Client: One phenylalanine stands out on this target. It sits on a strand, ringed by hydrophobic neighbours, with an arginine close by. The target is the epsilon subunit of CF1, the catalytic part of the chloroplast ATP synthase.
Target sequence: MSFKLCVLTPNRIVWDSEVEEIILSTNSGQIRILPNHAPIATAVDIGILRIRLNNQWLTMALMGGFARIGNNEIIVLVNNAEKSSDIDLQEAQQTLEIAKVNLNKAQGKRQTIEANLALRRARTRVEAINMIIGQSGREDLMLIQATGRQCPA
The starting binder is a 79-residue minibinder.
Starting binder sequence: DDFEDFDLDEDDPEFRRIYRLFRSLVRLARRFGRNNDGGPFKKSEDRLLKRLEKKLKKAMKDYFKEEGFRFIEDFKFDF

Predicted complex (target, then binder):
């Protein structure tokens, strides 16, 4: 059983196909969407979109926006979106370091807000790549490798 | 431009208007960001972005209320 998912940015279509399930990130947590979900509208936070297709999970970094869910269709409109497979790890890590520097240099309320948003976006891109390194549970794998004894998920 | 021809549903011109407002807001914020080398927006630029954001939020709330959608979270467009 499936539903149509469309992920749009202002300048391109990032995803347009039928899928089996998604998990959206919102400010209050994750929501799971299955076929024939009731009509809802929600903000979409800077975070990871997980997509189940052909019984496999894919990940996408989303830079905030909103979603319209209903009529067996989801339209996600976001500032930007990148499939994890399309993200260059080295460039993403470099962008993360630049964002940290810019936050340290930020002066005033507005510049600090903008710098924190850039940092959140950069961290999300790196997180999206880290999630595909070991398929499902790659964050747990990263924790196990670094610290050991963490609860795997 | 195939993106301009994307059909979000030709039977839903109100949602298409929401999409156009969203595109305008994000593109303008990106332009202001480039003009300031990623630094803070000028006062006039910030005012314009907030006006467009308010327009977009109103259009979205009107549309989703009229169409019977349940809001889960209030929209927030941070730039």
């Amino acid at each position: 059983m499936s539903f149509k998912l469309c992920v749009l940015t202002p300048n391109r279509i990032v995803w347009d196909s039928e899928v089996e399930e998604i998990i959206l990130s919102t400010n209050s947590g994750q929501i799971r969407i299955l076929p024939n979900h009731a009509p809802i509208a929600t903000a979409v936070d800077i975070g990871i979109l997980r997509i189940r297709l052909n019984n496999q999970w894919l990940t996408m970094a989303l830079m905030g926006g909103f979603a319209r869910i209903g009529n067996n269709e989801i339209i996600v409109l976001v500032n930007n979106a990148e499939k994890s497979s399309d993200i260059d790890l080295q460039e993403a890590q470099q962008t993360l370091e630049i964002a940290k520097v810019n936050l340290n240099k930020a002066q005033g309320k507005r510049q600090t807000i903008e710098a924190n948003l850039a940092l959140r976006r950069a961290r999300t891109r790196v997180e999206a790549i880290n999630m595909i390194i070991g398929q499902s549970g790659r964050e747990d794998l990263m924790l196990i490798q670094a610290t050991g004894r963490q609860c795997p998920a | 431009d195939d993106f301009e021809d994307f059909d979000l549903d030709e039977d839903d011109p109100e949602f298409r208007r929401i999409y156009r407002l969203f595109r305008s807001l994000v593109r303008l914020a990106r332009r202001f960001g480039r003009n300031n080398d990623g630094g803070p927006f000028k006062k006039s630029e910030d005012r314009l972005l907030k006006r467009l954001e308010k327009k977009l939020k109103k259009a979205m709330k009107d549309y989703f209320k009229e169409e019977g959608f349940r809001f889960i979270e209030d929209f927030k467009f941070d730039f």
That phenylalanine is the target's Phe66, and the arginine is Arg68. What in the binder meets them?

Consultant: Phe15, Ile18, Phe22, Met60, Phe64, Phe75 and Phe77 of the binder all pack against Phe66. Asp12 makes a salt bridge with Arg68, and Tyr63 hydrogen-bonds to it. Bear in mind that the structures and the binding effects here are all computed; none has been measured in a laboratory.

Client: Start with the mutant F6W/D12N/F15Y. In the binder's N-terminal loop, Phe6 packs on the target's Leu8 and Ile13, and Asp12 pairs with Arg68. Phe15, on helix 1, covers Phe66, Arg68 and Ile75. Does the triple mutation undermine what the current lead, the starting design, is predicted to do well?

Consultant: Yes, it is predicted to undermine it badly, so the starting design remains the lead. The model finds no reliable placement for the mutant, so there are no new contacts to read. D12N does remove the negative charge facing Arg68, which may contribute, but the three mutations can't be separated.

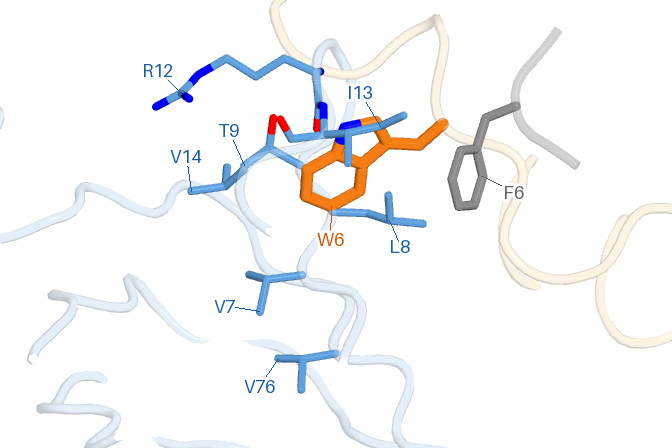
F6W, laid onto the earlier design's pose, with the target's Leu8, Thr9, Arg12 and Ile13 among the residues drawn; the old side chain is gray, the new one orange and the target blue. Dashes in these pictures mark polar contacts in a single prediction; only those that persist from model to model count as bonds in the text.

Client: Now F22H alone. Phe22, on helix 1, packs on the target's Pro10, Phe66, Leu77 and Val78. If the binder carried this mutation, would its predicted binding get stronger?

Consultant: No, it is predicted to weaken a great deal, and the lead is unchanged. His22 has no dependable position in the model. Histidine is more polar than phenylalanine, which may suit these hydrophobic neighbours less well, but the contacts can't confirm that.

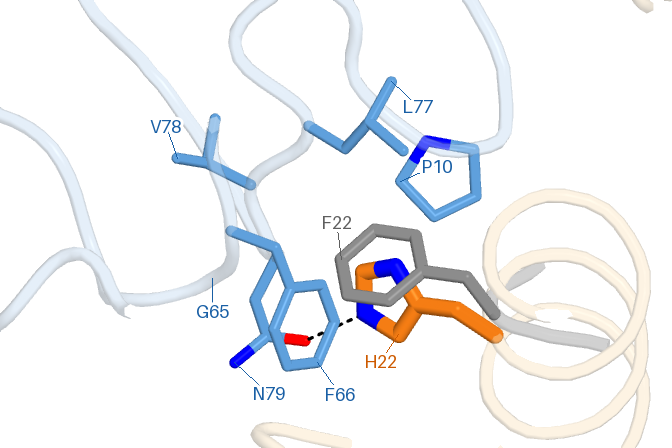
F22H beside the target's Pro10, Phe66, Leu77, Val78 and Asn79.

Client: Next is F69E, in the C-terminal loop. Phe69 packs on the target's Pro39, Ile40, Ala41 and Arg68. Can you tell me whether the mutation is predicted to improve or worsen binding?

Consultant: It is predicted to worsen it, and by a wide margin; the lead stands. The mutant's pose is too uncertain to give new contacts. Glutamate could in principle attract Arg68, but it gives up an aromatic side chain among Pro39, Ile40 and Ala41, and that loss probably matters more.

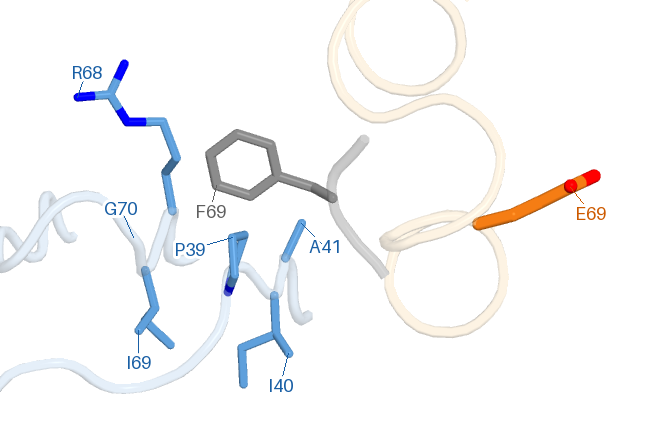
F69E, laid onto the earlier design's pose, near the target's Pro39, Ile40, Ala41 and Arg68.

Client: Take F15L. Leucine is still hydrophobic, and Phe15 sits on Phe66, Arg68 and Ile75 of the target. Does this mutation undermine the current lead's predicted strengths?

Consultant: Yes, severely, according to the prediction, so the lead is kept. No trustworthy contacts emerge for Leu15. Leucine is smaller and has no aromatic ring, so it probably can't replace what phenylalanine offers here.

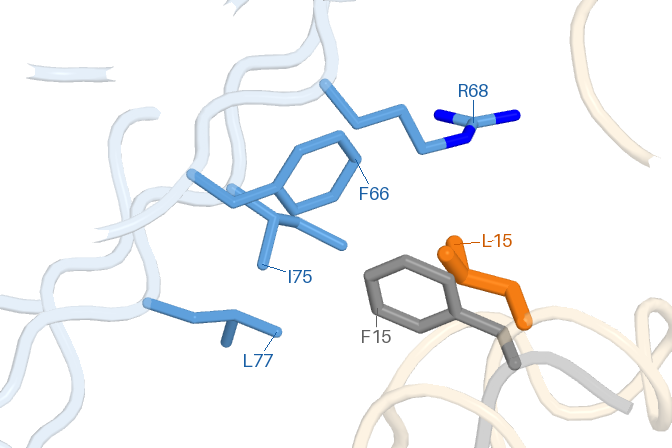
F15L beside the target's Phe66, Arg68, Ile75 and Leu77.

Client: Then E73R, in the C-terminal loop. The binder's Glu73 hydrogen-bonds to the target's Thr26 and Ser28, and to the backbone of Asn27 and Ser28. Would predicted binding get stronger with arginine there?

Consultant: No, a large weakening is predicted instead, and the lead doesn't change. The model can't place Arg73 with any assurance. The mutation replaces a negative side chain with a longer, positive one, which probably can't reproduce glutamate's hydrogen bonds.

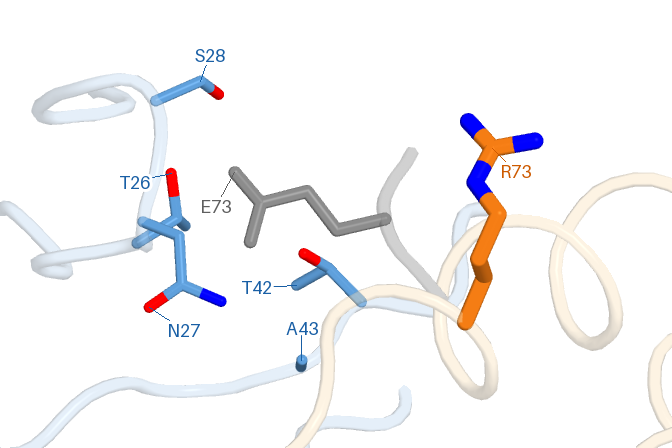
E73R, laid onto the earlier design's pose, near the target's Thr26, Asn27, Ser28 and Thr42.

Client: Back to helix 1 with F15Q, at the position that covers Phe66, Arg68 and Ile75. Is it predicted to improve or worsen binding?

Consultant: To worsen it, again by a lot, and the lead holds. Gln15 has no believable pose to describe. Glutamine is polar and lacks a ring, so it probably fits poorly against Phe66 and Ile75.

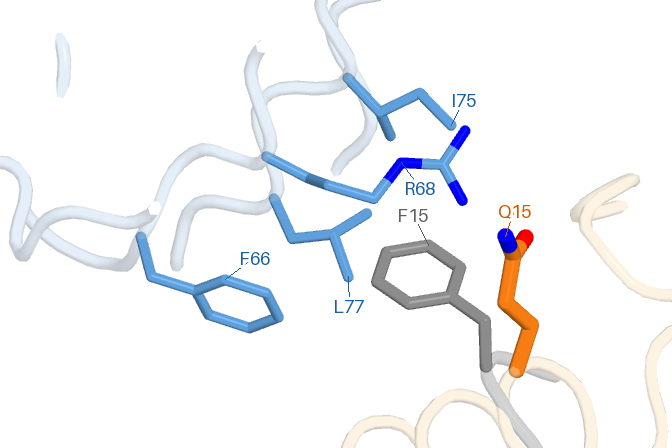
F15Q, laid onto the earlier design's pose, beside the target's Phe66, Arg68, Ile75 and Leu77.

Client: What about F3Y, near the binder's N-terminus? Phe3 packs on the target's Pro10, Asn11 and Arg12. Does tyrosine undermine the current lead's predicted binding?

Consultant: No, it is predicted to keep pace, though without a gain, so the lead stays as it was. Tyr3 keeps no lasting contact with the target. Phe3's contacts therefore seem to add little to the predicted binding.

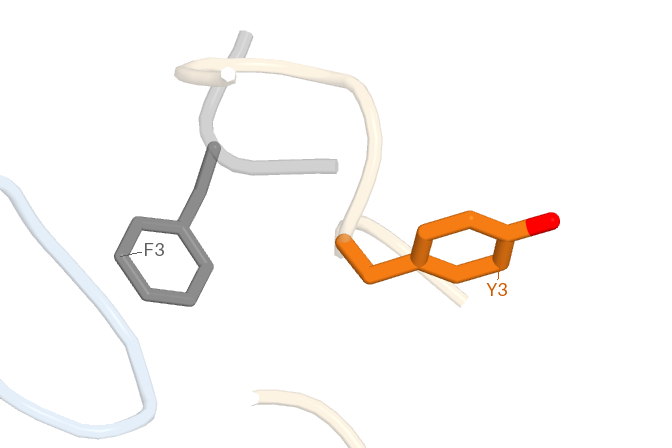
F3Y, with the old binder laid onto the new pose and no target residue close enough to be drawn.

Client: Now F75T. In the C-terminal loop, Phe75 packs on the target's Thr42, Ala43 and Phe66. Would the prediction show stronger binding?

Consultant: No, it shows much weaker binding, and the lead is retained. Thr75's contacts can't be read with confidence. Threonine is far smaller than phenylalanine and has no ring, so it probably leaves Phe66 poorly covered.

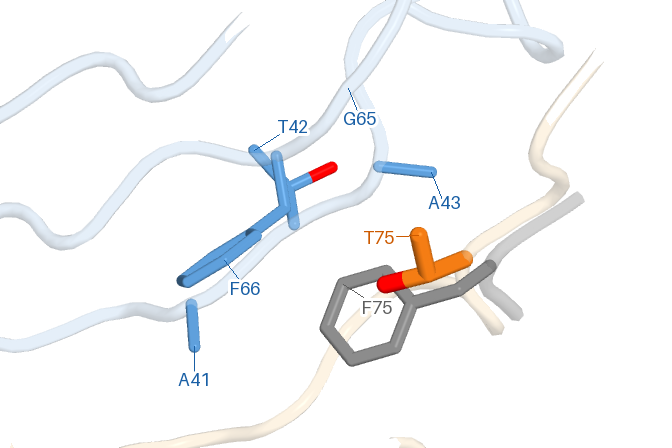
F75T beside the target's Ala41, Thr42, Ala43 and Phe66.

Client: Next, R23Q/D74F/F75Y. Arg23, on helix 1, packs on the target's Pro10 and hydrogen-bonds to its backbone. Asp74 only grazes Ala43, while Phe75 covers Thr42, Ala43 and Phe66. Is the mutant predicted to improve or worsen binding?

Consultant: To worsen it greatly; the lead is still the starting design. None of the three new side chains has a secure position. R23Q removes a positive charge and F75Y adds a polar group, but nothing here shows which mutation does the harm.

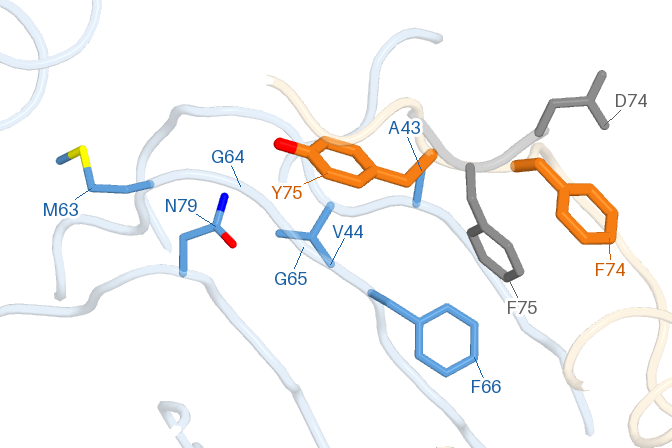
F75Y and D74F near the target's Ala43, Gly65, Phe66 and Asn79.

Client: Consider F3L/F41L/D78N, all in loops. Phe3 packs on the target's Pro10, Asn11 and Arg12, Phe41 makes only marginal contact with Arg110, and Asp78 packs on Leu117. Does this combination undermine the current lead's predicted binding?

Consultant: No, it is predicted to perform about as well, so it doesn't replace the lead. Leu3 keeps Phe3's contacts and adds Ile13. Leu41 makes a hydrogen bond to Arg110 through its own backbone, and Asn78 still packs on Leu117. The binder's Asp46 also gains a salt bridge with Arg110. The contacts don't explain why these additions bring no predicted benefit.

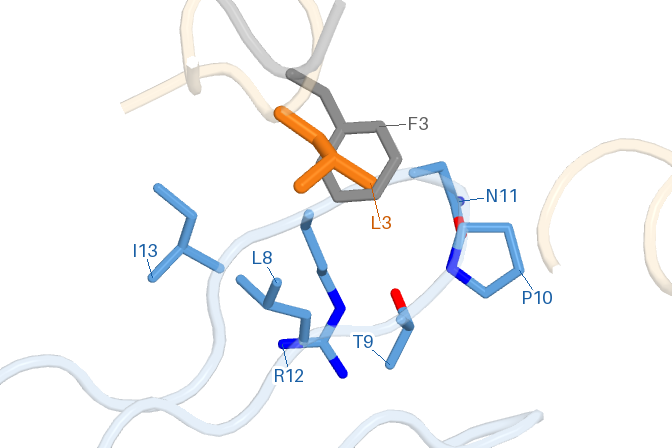
F3L beside the target's Pro10, Asn11, Arg12 and Ile13.

Client: Y19M is next, on helix 1. Tyr19 packs on the target's Leu8 and Leu77 and hydrogen-bonds to the backbone of Thr9. Would methionine make predicted binding stronger?

Consultant: No, it is predicted to be much weaker, and the lead stays put. Met19 can't be located reliably. Methionine is hydrophobic but not aromatic, so the missing ring is a plausible reason.

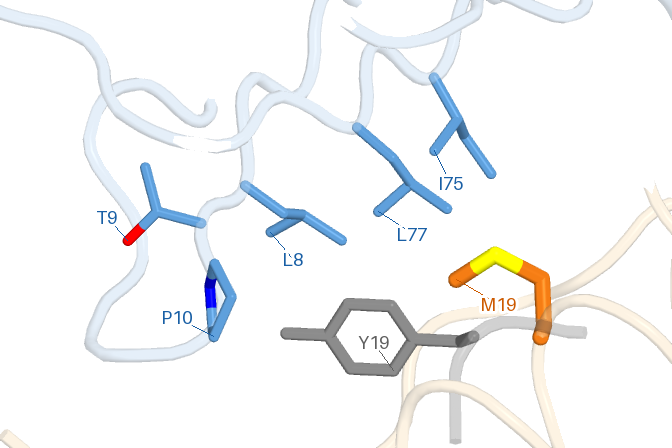
Y19M beside the target's Leu8, Thr9, Pro10 and Leu77.

Client: Then F22P, where Phe22 packs on Pro10, Phe66, Leu77 and Val78 of the target. Does the prediction improve or worsen?

Consultant: It worsens sharply, leaving the lead in place. The model offers no firm contacts for Pro22. Proline tends to disrupt helices, and position 22 is on one, so the helix itself may suffer.

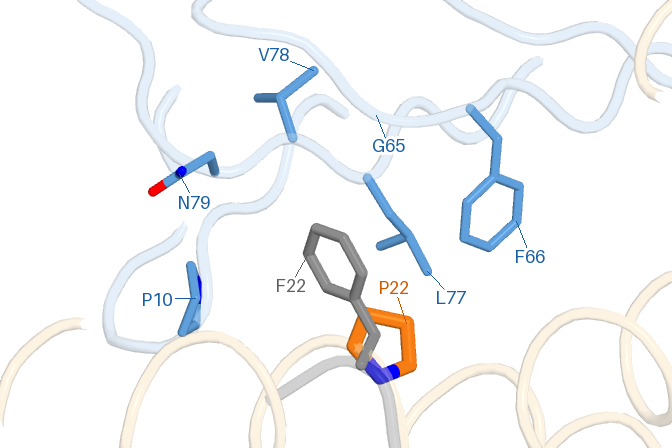
F22P, laid onto the earlier design's pose, near the target's Pro10, Phe66, Leu77 and Val78.

Client: Now F41P/R70E/I72D. Phe41 just brushes Arg110. Arg70 pairs backbone to backbone with the target's Pro39 and Ala41. Ile72 packs on Ile40 and Thr42 and pairs with Ala41's backbone. Does the mutant undermine the current lead's predicted binding?

Consultant: Yes, very strongly in the prediction, so the lead is untouched. The mutant has no pose solid enough to interpret. Aspartate at 72 puts a charge where a hydrophobic side chain met Ile40, a likely problem, but the mutations arrive together and their shares are unknown.

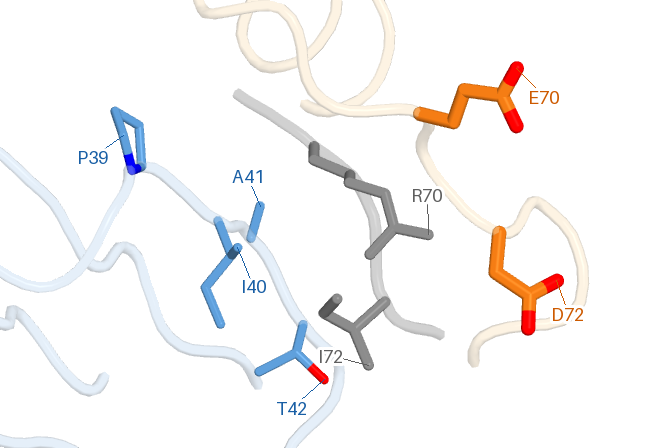
I72D and R70E, laid onto the earlier design's pose, near the target's Pro39, Ile40, Ala41 and Thr42.

Client: Try I72T alone, then, with Ile72's packing on Ile40 and Thr42 and its backbone pairing with Ala41 at stake. Would predicted binding get stronger?

Consultant: No, it is predicted to weaken, clearly but less drastically than in many of the mutants so far. The lead remains. Thr72 keeps the backbone pairing and adds hydrogen bonds to Thr42 and to Ala41's backbone, but the packing on Ile40 goes. Arg70's backbone pairing with Pro39 and Phe77's contact with Phe66 are lost too. Threonine is smaller and more polar, and its new hydrogen bonds probably don't repay the lost hydrophobic contact.

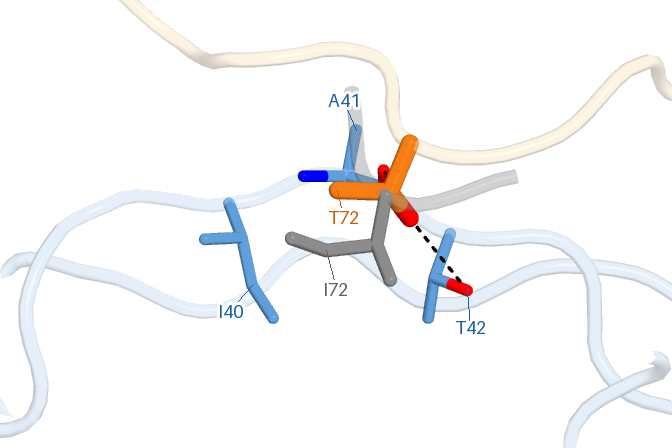
I72T beside the target's Ile40, Ala41 and Thr42.

Client: Next is G33K, on helix 1, where Gly33 has no lasting contact with the target. Is lysine predicted to improve or worsen binding?

Consultant: To improve it, so G33K becomes the current lead. Lys33 forms a salt bridge with the target's Glu114. The binder's Pro40 also comes to pack on Arg110, while its Leu8 loses contact with Ile75. The likely reason is simple: a positive charge now meets a negative one where glycine offered no side chain.

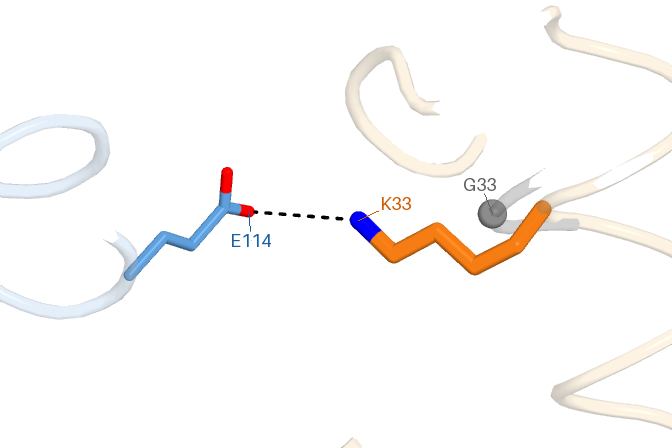
G33K beside the target's Glu114.

Client: With Lys33 in place, consider R70F/I72K/D74W. Arg70 pairs with the backbone of Pro39 and Ala41, Ile72 packs on Ile40 and Thr42 and pairs with Ala41's backbone, and Asp74 barely reaches Ala43. Does this mutant undermine the current lead's predicted binding?

Consultant: Yes, by a large margin in the prediction, and the G33K design stays in front. The binder shifts on the target. Phe70 has only slight contact with Ala41, Lys72 has none that lasts, and Trp74 reaches Ala43 no better than Asp74 did. Phe3 also loses Pro10 and Asn11. Swapping hydrophobic Ile72 for a charged lysine may be part of the cause, but the mutations aren't separated.

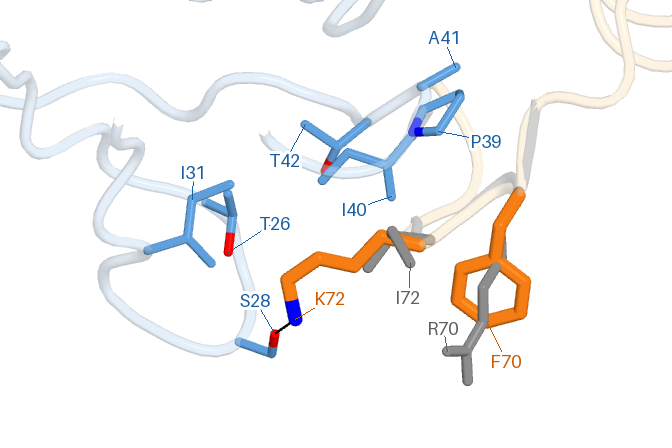
I72K and R70F near the target's Pro39, Ile40, Ala41 and Thr42.

Client: Now D9R/Y19F/F22H on the same lead. Asp9, in the N-terminal loop, has no steady contact. Tyr19 packs on Leu8 and Leu77 and hydrogen-bonds to Thr9's backbone. Phe22 now packs on Pro10, Leu77 and Val78. Would predicted binding get stronger?

Consultant: Yes, it is predicted to get stronger, and this mutant becomes the current lead. Arg9 packs on Ile75 and forms a salt bridge with the target's Glu73, though it also lies near the like-charged Arg68. Phe19 packs on Leu8, Pro10 and Leu77. His22 keeps Phe22's three contacts and hydrogen-bonds to Asn79. There are costs: Asp12 loses its salt bridge with Arg68, and Phe6 loses Ile13. The new charge pair at Arg9 may help, but no single mutation can take the credit. F22H alone fared badly in the starting design, so its effect seems to depend on context.

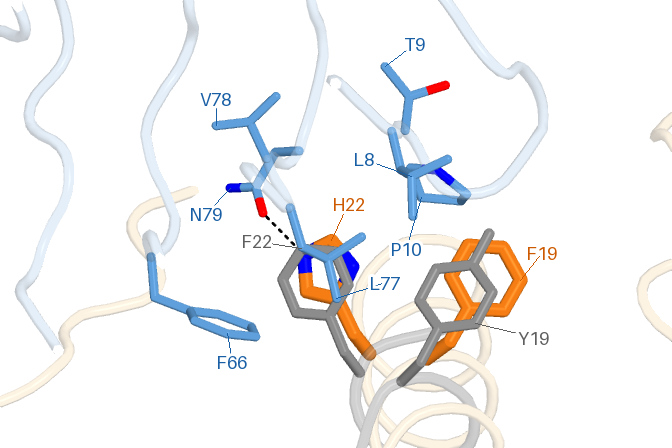
F22H and Y19F beside the target's Leu8, Pro10, Leu77 and Asn79.

Client: Next, F71I on this new lead. Phe71, in the C-terminal loop, packs on the target's Ala41. Is the mutation predicted to improve or worsen binding?

Consultant: To improve it, so F71I is carried forward. Ile71 itself has only a slight contact with Ala41. Elsewhere, Phe15 packs on Phe66, Ile72 on Thr42, and the binder's Glu73 hydrogen-bonds to Asn27. Against that, Phe15 leaves Leu8 and Asp46 loses its salt bridge with Arg110. The direct contacts don't explain the gain; the smaller side chain may let its neighbours settle better.

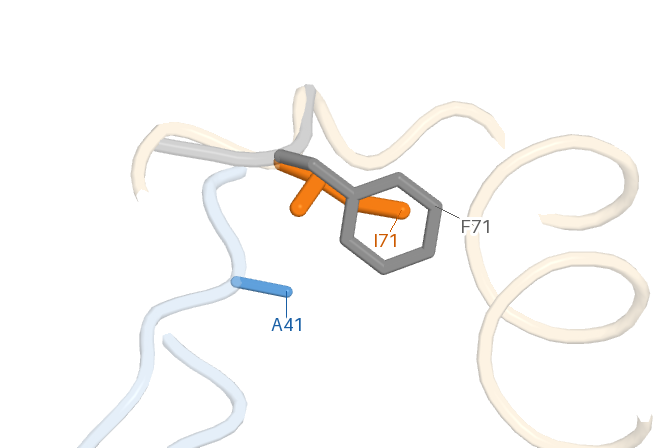
F71I beside the target's Ala41.

Client: So which design finishes ahead?

Consultant: The last one, carrying D9R, Y19F, F22H, G33K and F71I. It is predicted to bind far better than the starting design.
Final binder sequence: DDFEDFDLREDDPEFRRIFRLHRSLVRLARRFKRNNDGGPFKKSEDRLLKRLEKKLKKAMKDYFKEEGFRIIEDFKFDF

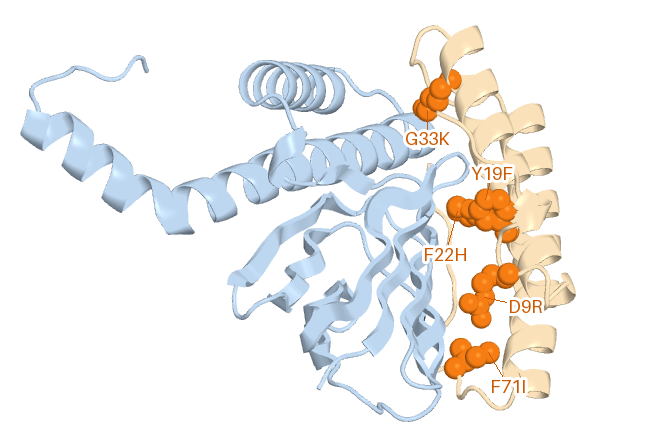
The whole final complex, with the target pale blue, the binder pale orange and the side chains that differ from the start shown as orange spheres.

Client: What does this target want from a binder, then?

Consultant: The predictions favor an aromatic, hydrophobic core around the target's Phe66. At binder position 15, phenylalanine is favored: leucine and glutamine each do much worse alone, while tyrosine was seen only in a combination. Position 75 also favors phenylalanine over threonine. Position 19 seems to want an aromatic ring, since methionine fails and phenylalanine appears in a successful combination. Position 22 is less settled: proline looks poor, and histidine does badly alone but is accepted alongside D9R and Y19F.

Along the strand edge at Pro39 to Thr42, the predictions favor phenylalanine at 69 and isoleucine at 72. Threonine at 72 costs binding, and the charged replacements there appear only in failing combinations. Isoleucine is favored over phenylalanine at 71, for reasons the contacts leave unclear.

Charge pays where it has a partner. Glutamate at 73 suits Thr26, Asn27 and Ser28, and arginine there is best avoided. Lysine at 33 suits Glu114, and arginine at 9 may suit the target's Glu73. Position 3 looks tolerant, so changes there promise little. Above all, the predictions advise against placing small, polar or charged side chains where the binder's aromatic residues cover Phe66.